Designing a minibinder against NifU

The starting design is a 73-residue minibinder that lays two helices against the bacterial nitrogen fixation protein NifU (NifU-like protein).

Target sequence: MNEQTQMNFWQDHSLEYLEMAFKTDFQERVENPDGHGRRTGECGDTVEFFLMATNGVLTSITYDVDGCKNTNACANTVVHLATGKTVDAAWNITHEDVSAFLKTLPAHDTHCAELAVGAFYLALKDLARQSKHVNTVNTKENAIDGQDIIV

Starting binder: GLSPAQAQELRQMIEQNINRLEQATDDYQREVKSLSPESRAALRARHSQFSEDMLDKIKRMAALVEDWLKENQ

The two are predicted to dock like this:
């Protein structure tokens, strides 16, 4: 019984996987994120992302997970790959990138990478939606940029 | 080099440390949901320090075992 719940270190774990599976520094709910995404997978696992962005750059990415350690590892890997990127560049992160970073994610659990990246894309979509709302409110200010040069 | 018995002991210590890390992380996840935001930060910092220390030990032990495997091909 216990052997089936324990993975063999030499065959089943990369150091990258262990770090992402067990680090919790970025597992935090944020009340008023610039972008929020939540997705529940077929397995019942749920991933949420909370994004903060300034001038088109992701300045904070946190997550919450209700699921297994593989799902936490995938969500945490998205944070690792996306932190400091522009919003545009962050859209290029794929579930294959997550699997490749972790190296030893079991093949039957690649759906955890798809779930995490899917939740992240929903957060990026919401970030864009909220940015349009903010830009609409501030359109007058943005439209009056450096066009005040008087000859 | 390591003897075969020493290499086996390191493998067991790696597994034990992974199990301890898994248990501590499960305990953290269970506890953190019931705390105020201020108390969560302190618990997260403590868990983060523990996990960093354990992962560092695992990395060092894994390097020794990998060297042993290369020497005993």
């Amino acid at each position: 019984m216990n052997e089936q719940t324990q993975m063999n270190f030499w065959q089943d774990h990369s150091l990258e996987y262990l770090e992402m599976a067990f680090k919790t520094d970025f597992q935090e709910r944020v009340e008023n994120p610039d972008g929020h995404g939540r997705r529940t997978g077929e397995c019942g696992d749920t991933v949420e992302f909370f994004l903060m962005a300034t001038n088109g750059v992701l300045t904070s990415i946190t997550y919450d997970v209700d699921g297994c350690k593989n799902t936490n590892a995938c969500a945490n890997t998205v944070v690792h790959l996306a932190t400091g990127k522009t919003v545009d560049a962050a859209w290029n992160i794929t579930h294959e990138d997550v699997s490749a970073f972790l190296k030893t994610l079991p093949a039957h659990d690649t759906h955890c990478a798809e779930l995490a990246v899917g939740a992240f894309y929903l957060a990026l979509k919401d970030l864009a939606r909220q940015s349009k709302h903010v830009n609409t409110v501030n359109t007058k200010e943005n439209a009056i940029d450096g066009q005040d040069i008087i000859v | 080099g390591l003897s075969p018995a020493q290499a086996q002991e390191l493998r067991q210590m790696i597994e034990q440390n992974i199990n301890r890390l898994e248990q501590a992380t499960d305990d953290y996840q269970r506890e953190v949901k019931s705390l105020s935001p201020e108390s969560r930060a302190a618990l997260r910092a403590r868990h983060s320090q523990f996990s960093e220390d354990m992962l560092d030990k695992i990395k060092r032990m894994a390097a020794l075992v990998e060297d042993w495997l290369k020497e005993n091909q």

On binder helix 1, Ile14, Ile18, Leu21 and Thr25 cover a hydrophobic patch formed by target Phe9, Trp10, Leu18 and Phe22. Helix 2 runs along the target's polar loop from Lys23 to Glu28 and the helix preceding it. All structures and substitution effects here come from computational prediction, not measurement.

1. Problem: Binder Leu21 and Glu22 both rest on target Phe22, and Glu22 forms a salt bridge with target Lys69. What follows from changing leucine 21 to lysine and glutamate 22 to valine? Solution: The variant is predicted to bind far worse and has no reliable pose. Burying a charge, losing the salt bridge, or both may be responsible.

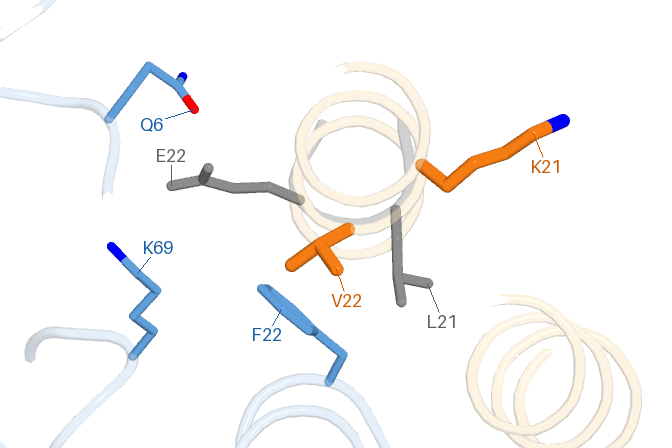
Lys21 and Val22 overlaid on the earlier pose near target Phe22 and Lys69, with old side chains gray, new ones orange and target residues blue. The close-ups each come from a single predicted structure, whose polar contacts are dashed; a bond that most other predictions lack is treated as absent in the text.

2. Problem: Binder Ile18 touches target Phe9 and Leu18, while Gln29 hydrogen-bonds to target Gln27. What about isoleucine 18 to asparagine with glutamine 29 to histidine? Solution: Predicted binding is far worse, and the binder's placement is uncertain. An amide probably suits the hydrophobic patch poorly, though either substitution could contribute.

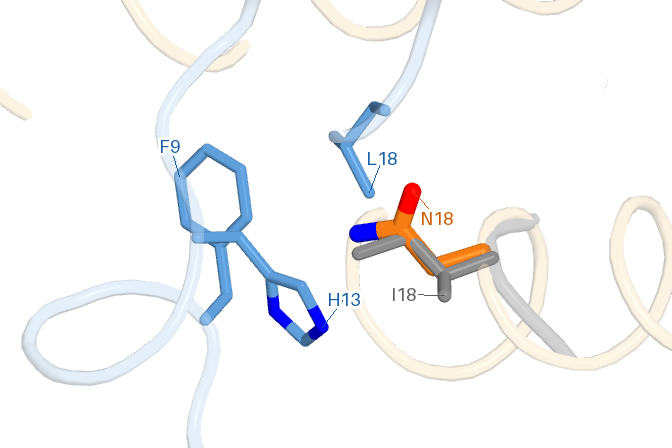
Asn18 overlaid on the earlier pose near target Phe9, His13 and Leu18.

3. Problem: Binder Leu21 meets target Phe22, and Lys59 touches target Leu15 and pairs with Glu19. How do leucine 21 to tyrosine and lysine 59 to glutamate fare? Solution: This design is predicted to bind far worse. No dependable pose emerges, but crowding by tyrosine and repulsion between glutamates are both plausible.

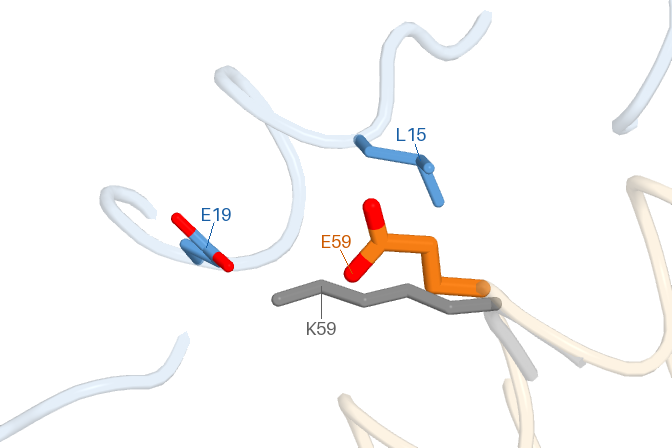
Glu59 overlaid on the earlier pose near target Leu15 and Glu19.

4. Problem: Binder Glu52 and Met61, on helix 2, make no consistent target contact. What comes of glutamate 52 to aspartate and methionine 61 to tyrosine? Solution: The variant is predicted to bind better and becomes the current lead, carrying both substitutions forward. Asp52 forms a salt bridge with target Lys23, while Tyr61 finds no regular partner. The shorter acid may position its charge better, but its effect is not isolated.

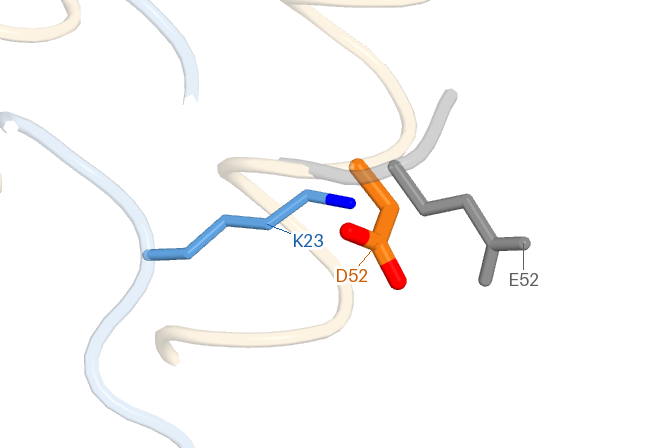
Glutamate 52 to aspartate, with target Lys23.

5. Problem: Binder Arg40, on helix 2, only grazes target Arg29. What does arginine 40 to tryptophan do? Solution: Far worse binding is predicted, with no settled pose. So slight a contact does not explain this, though a bulky ring may be ill suited to the polar loop.

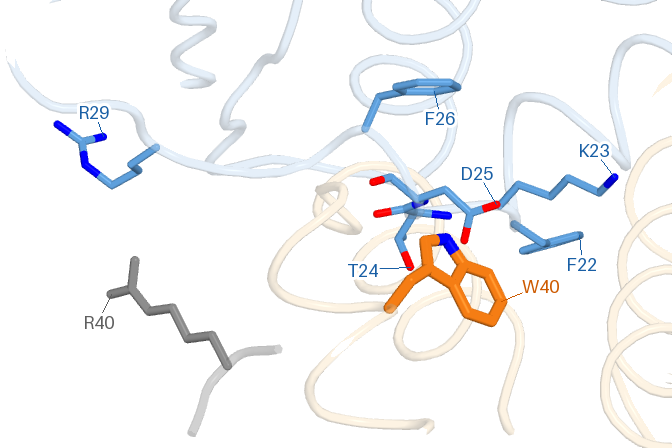
Trp40 overlaid on the earlier pose near target Asp25, Phe26 and Arg29.

6. Problem: Binder Ala62, on helix 2, lies against target Trp10. How does alanine 62 to glutamate fare? Solution: The design is predicted to bind far worse. Glu62 still touches Trp10, and binder Ile14 gains contact with it, so the contacts offer no clear cause. Negative charge may be unfavorable beside this ring.

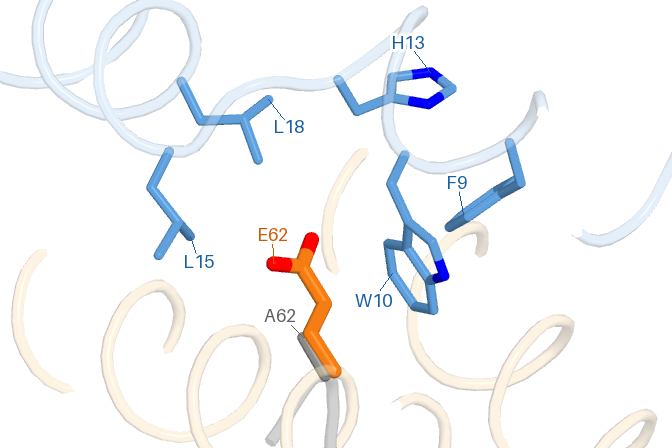
Alanine 62 to glutamate, with target Phe9, Trp10 and Leu15.

7. Problem: On binder helix 1, Gln29 bonds to target Gln27 and Val32 has no regular partner. What about glutamine 29 to phenylalanine and valine 32 to phenylalanine? Solution: Binding is predicted to be worse. Phe29 lies against target Gly67, Cys68, Lys69 and Asn72, while Phe32 merely brushes the surface. The new packing may not repay the losses, which include binder Glu22's salt bridge and His47's hydrogen bond to target Thr24.

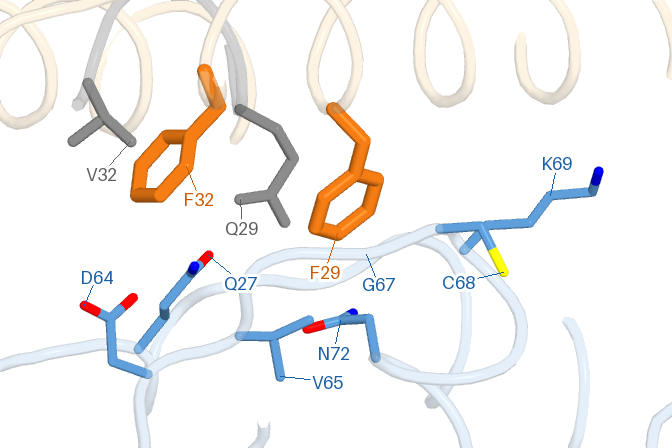
The Phe29 and Phe32 substitutions, with target Gln27, Asp64, Lys69 and Asn72.

8. Problem: Binder Ile18 and Thr25 contact target Leu18 and Phe22, respectively. What follows from isoleucine 18 to asparagine and threonine 25 to asparagine? Solution: The variant is predicted to bind far worse and cannot be placed reliably. Both Asn18 trials suggest that this patch needs nonpolar cover, although neither tests that substitution alone.

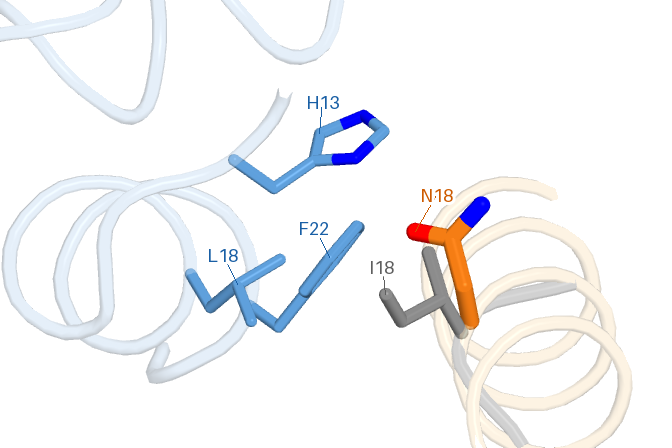
Asn18 overlaid on the earlier pose near target His13, Leu18 and Phe22.

9. Problem: Binder Gln29 bonds to target Gln27, while Lys33 pairs with target Asp64 and bonds to the Val65 backbone. How do glutamine 29 to methionine and lysine 33 to arginine fare? Solution: The prediction is far worse binding, without a trustworthy pose. Methionine lacks the hydrogen-bonding amide, and arginine keeps the charge but alters its shape. Either could matter.

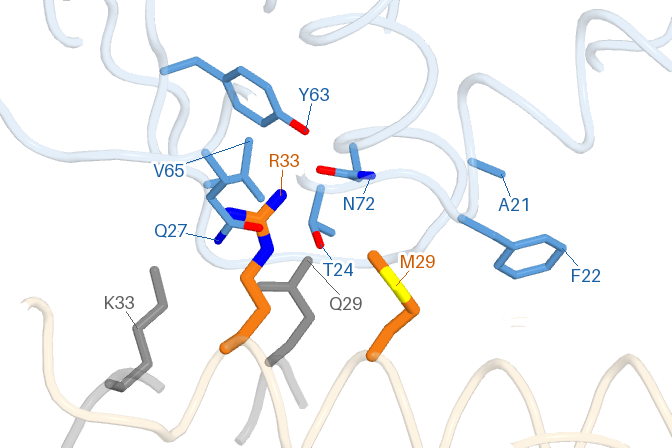
Met29 and Arg33 overlaid on the earlier pose near target Gln27, Tyr63 and Val65.

10. Problem: Binder Glu22 touches target Phe22 and pairs with Lys69. What does glutamate 22 to lysine do? Solution: This variant is predicted to bind far worse. Lys22 keeps only the Phe22 contact, and hydrogen bonds to target Gln27 and Thr24 disappear. Binder Asp26 takes over the pairing with Lys69, apparently without making up for the charge reversal.

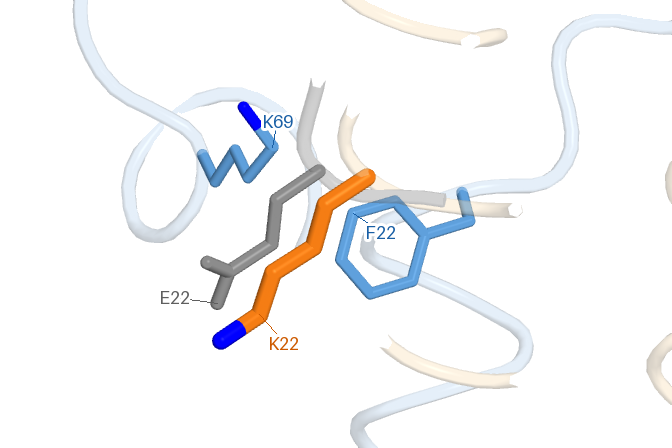
Glutamate 22 to lysine, with target Phe22 and Lys69.

11. Problem: Binder Val32 makes no lasting target contact. What comes of valine 32 to lysine? Solution: Predicted to bind far better, this becomes the current lead, and Lys32 is kept. It forms a salt bridge with target Asp64 and hydrogen bonds to target Gln27 and the Val65 backbone. Binder Tyr28 also gains Gln27 and Arg40 gains Asp64, while binder Gln29 loses its hydrogen bond and Arg44 its salt bridge. A long, positive side chain appears to reach polar partners that valine cannot.

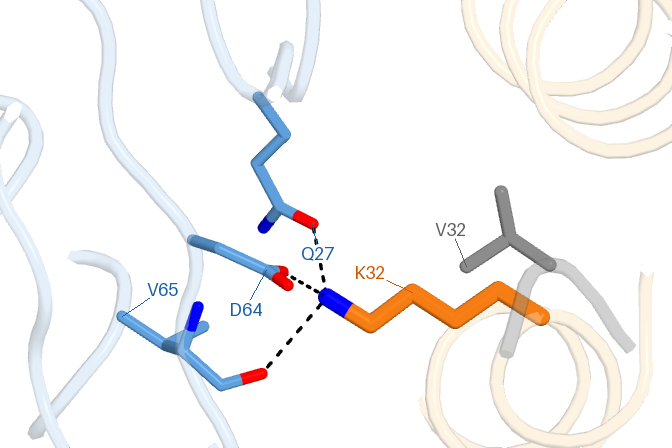
Valine 32 to lysine, with target Gln27, Asp64 and Val65.

12. Problem: Binder Ser51, on helix 2, lightly brushes target Phe22 and Lys23. What about serine 51 to alanine? Solution: Predicted binding is about the same, so the current lead stands. Ala51 grazes Phe22, and binder His47 moves its hydrogen bond from target Thr24 to the Phe22 backbone. The hydroxyl seems dispensable.

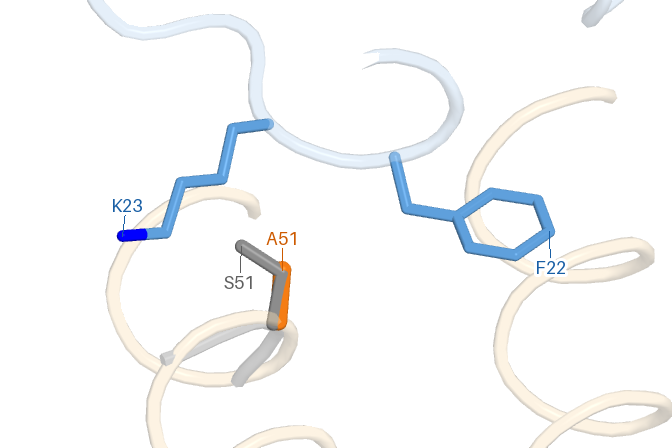
Serine 51 to alanine, with target Phe22 and Lys23.

13. Problem: Binder Arg40 now pairs with target Asp64 but sits near the like-charged target Arg29. How does arginine 40 to aspartate fare? Solution: The design is predicted to bind worse. Asp40 finds no stable partner, binder Tyr28 leaves target Gln27, and binder Lys32 loses its backbone bond, although binder Gln29 and Arg44 recover their earlier bonds. Arginine's support for this network probably outweighs any repulsion.

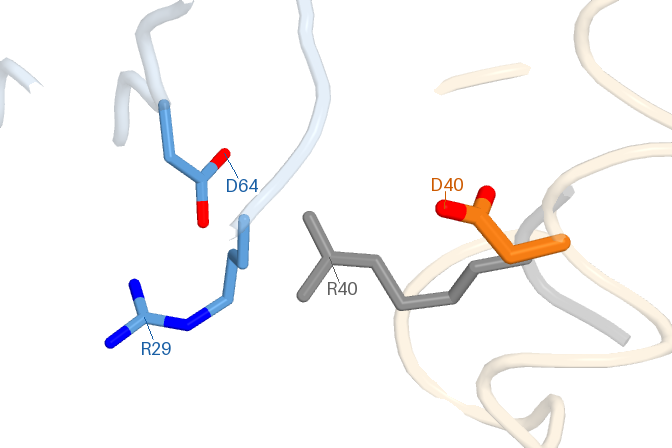
Arginine 40 to aspartate, with target Arg29 and Asp64.

14. Problem: Binder Ala62 now just skims target Phe9 and Trp10. What does alanine 62 to arginine do? Solution: Little changes in predicted binding, and alanine stays. Arg62 lies against target Trp10 and Leu15 and bonds to the Trp10 and His13 backbones, while binder Ile14 loses target Phe9. Gains and losses may cancel, and size alone seems not to explain the earlier glutamate result.

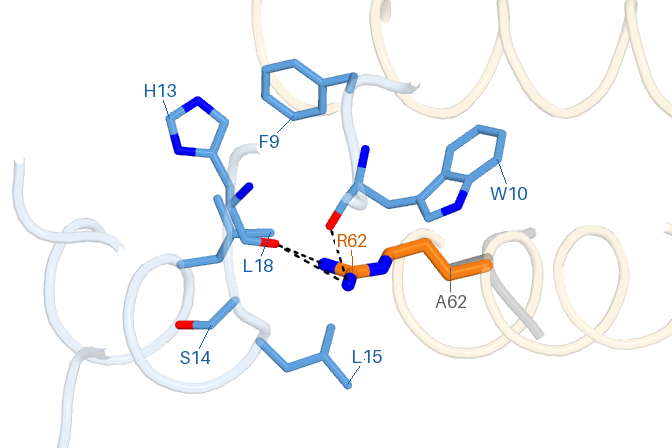
Alanine 62 to arginine, with target Trp10, His13 and Leu15.

15. Problem: Binder Glu22 still meets target Phe22 and pairs with Lys69. What follows from glutamate 22 to tryptophan? Solution: Worse binding is predicted. The ring contacts target His13, Tyr17, Phe22 and Lys69, and binder Val65 and Glu66 reach target Phe9 and Trp10. Broader contact apparently cannot replace the salt bridge.

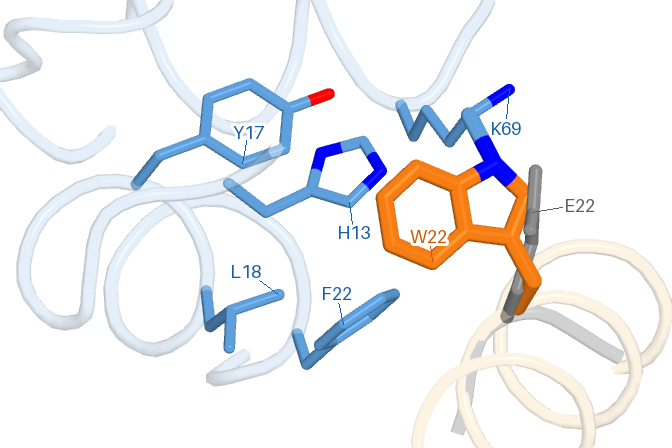
Glutamate 22 to tryptophan, with target His13, Tyr17, Phe22 and Lys69.

16. Problem: Binder Glu22 pairs with target Lys69, while Tyr28 rests on target Thr24 and bonds to Gln27. What about glutamate 22 to tyrosine with tyrosine 28 to leucine? Solution: The variant is predicted to bind far worse, and its pose shifts. Tyr22 bonds to target His13 and touches Phe22 and Lys69, but Leu28 has no consistent contact and binder Lys32 loses its hydrogen bonds. Losing both the acid and Tyr28's support may compound the damage.

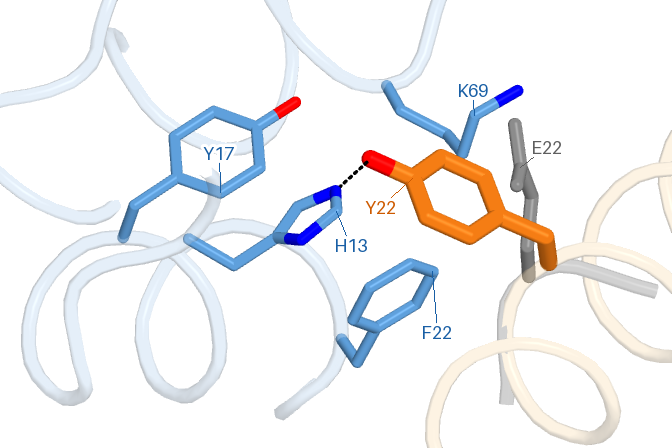
Glutamate 22 to tyrosine, with target His13, Tyr17, Phe22 and Lys69.

The best design comes from trial 11 and carries glutamate 52 to aspartate, methionine 61 to tyrosine and valine 32 to lysine. It is predicted to bind far better than the start, with a confidently modelled interface.

Final binder: GLSPAQAQELRQMIEQNINRLEQATDDYQREKKSLSPESRAALRARHSQFSDDMLDKIKRYAALVEDWLKENQ

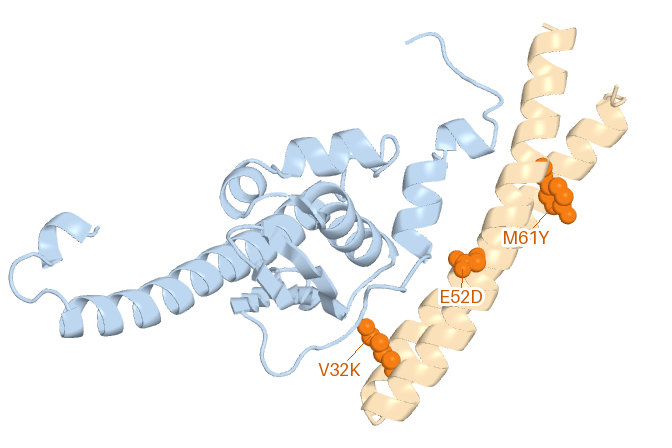
The final complex, with the target pale blue, the binder pale orange and side chains that differ from the start as orange spheres.

The predictions favor a binder that combines hydrophobic cover with matched charges. Nonpolar binder residues Ile14, Ile18, Leu21 and Leu55 cover target Phe9, Leu18 and Phe22, although the evidence for keeping them comes only from contacts and paired substitutions. Single substitutions support an acid at binder position 22 facing target Lys69, and lysine at 32 and arginine at 40 facing target Asp64. Less directly, the predictions favor binder Tyr28 at target Gln27, Asp52 at target Lys23 and Lys59 at target Glu19.

Binder position 51 tolerates alanine and position 62 tolerates arginine, without predicted gain. The predictions disfavor glutamate at 62, polar replacements over the hydrophobic patch, and trading a salt bridge for an aromatic ring, even one that touches more of the target.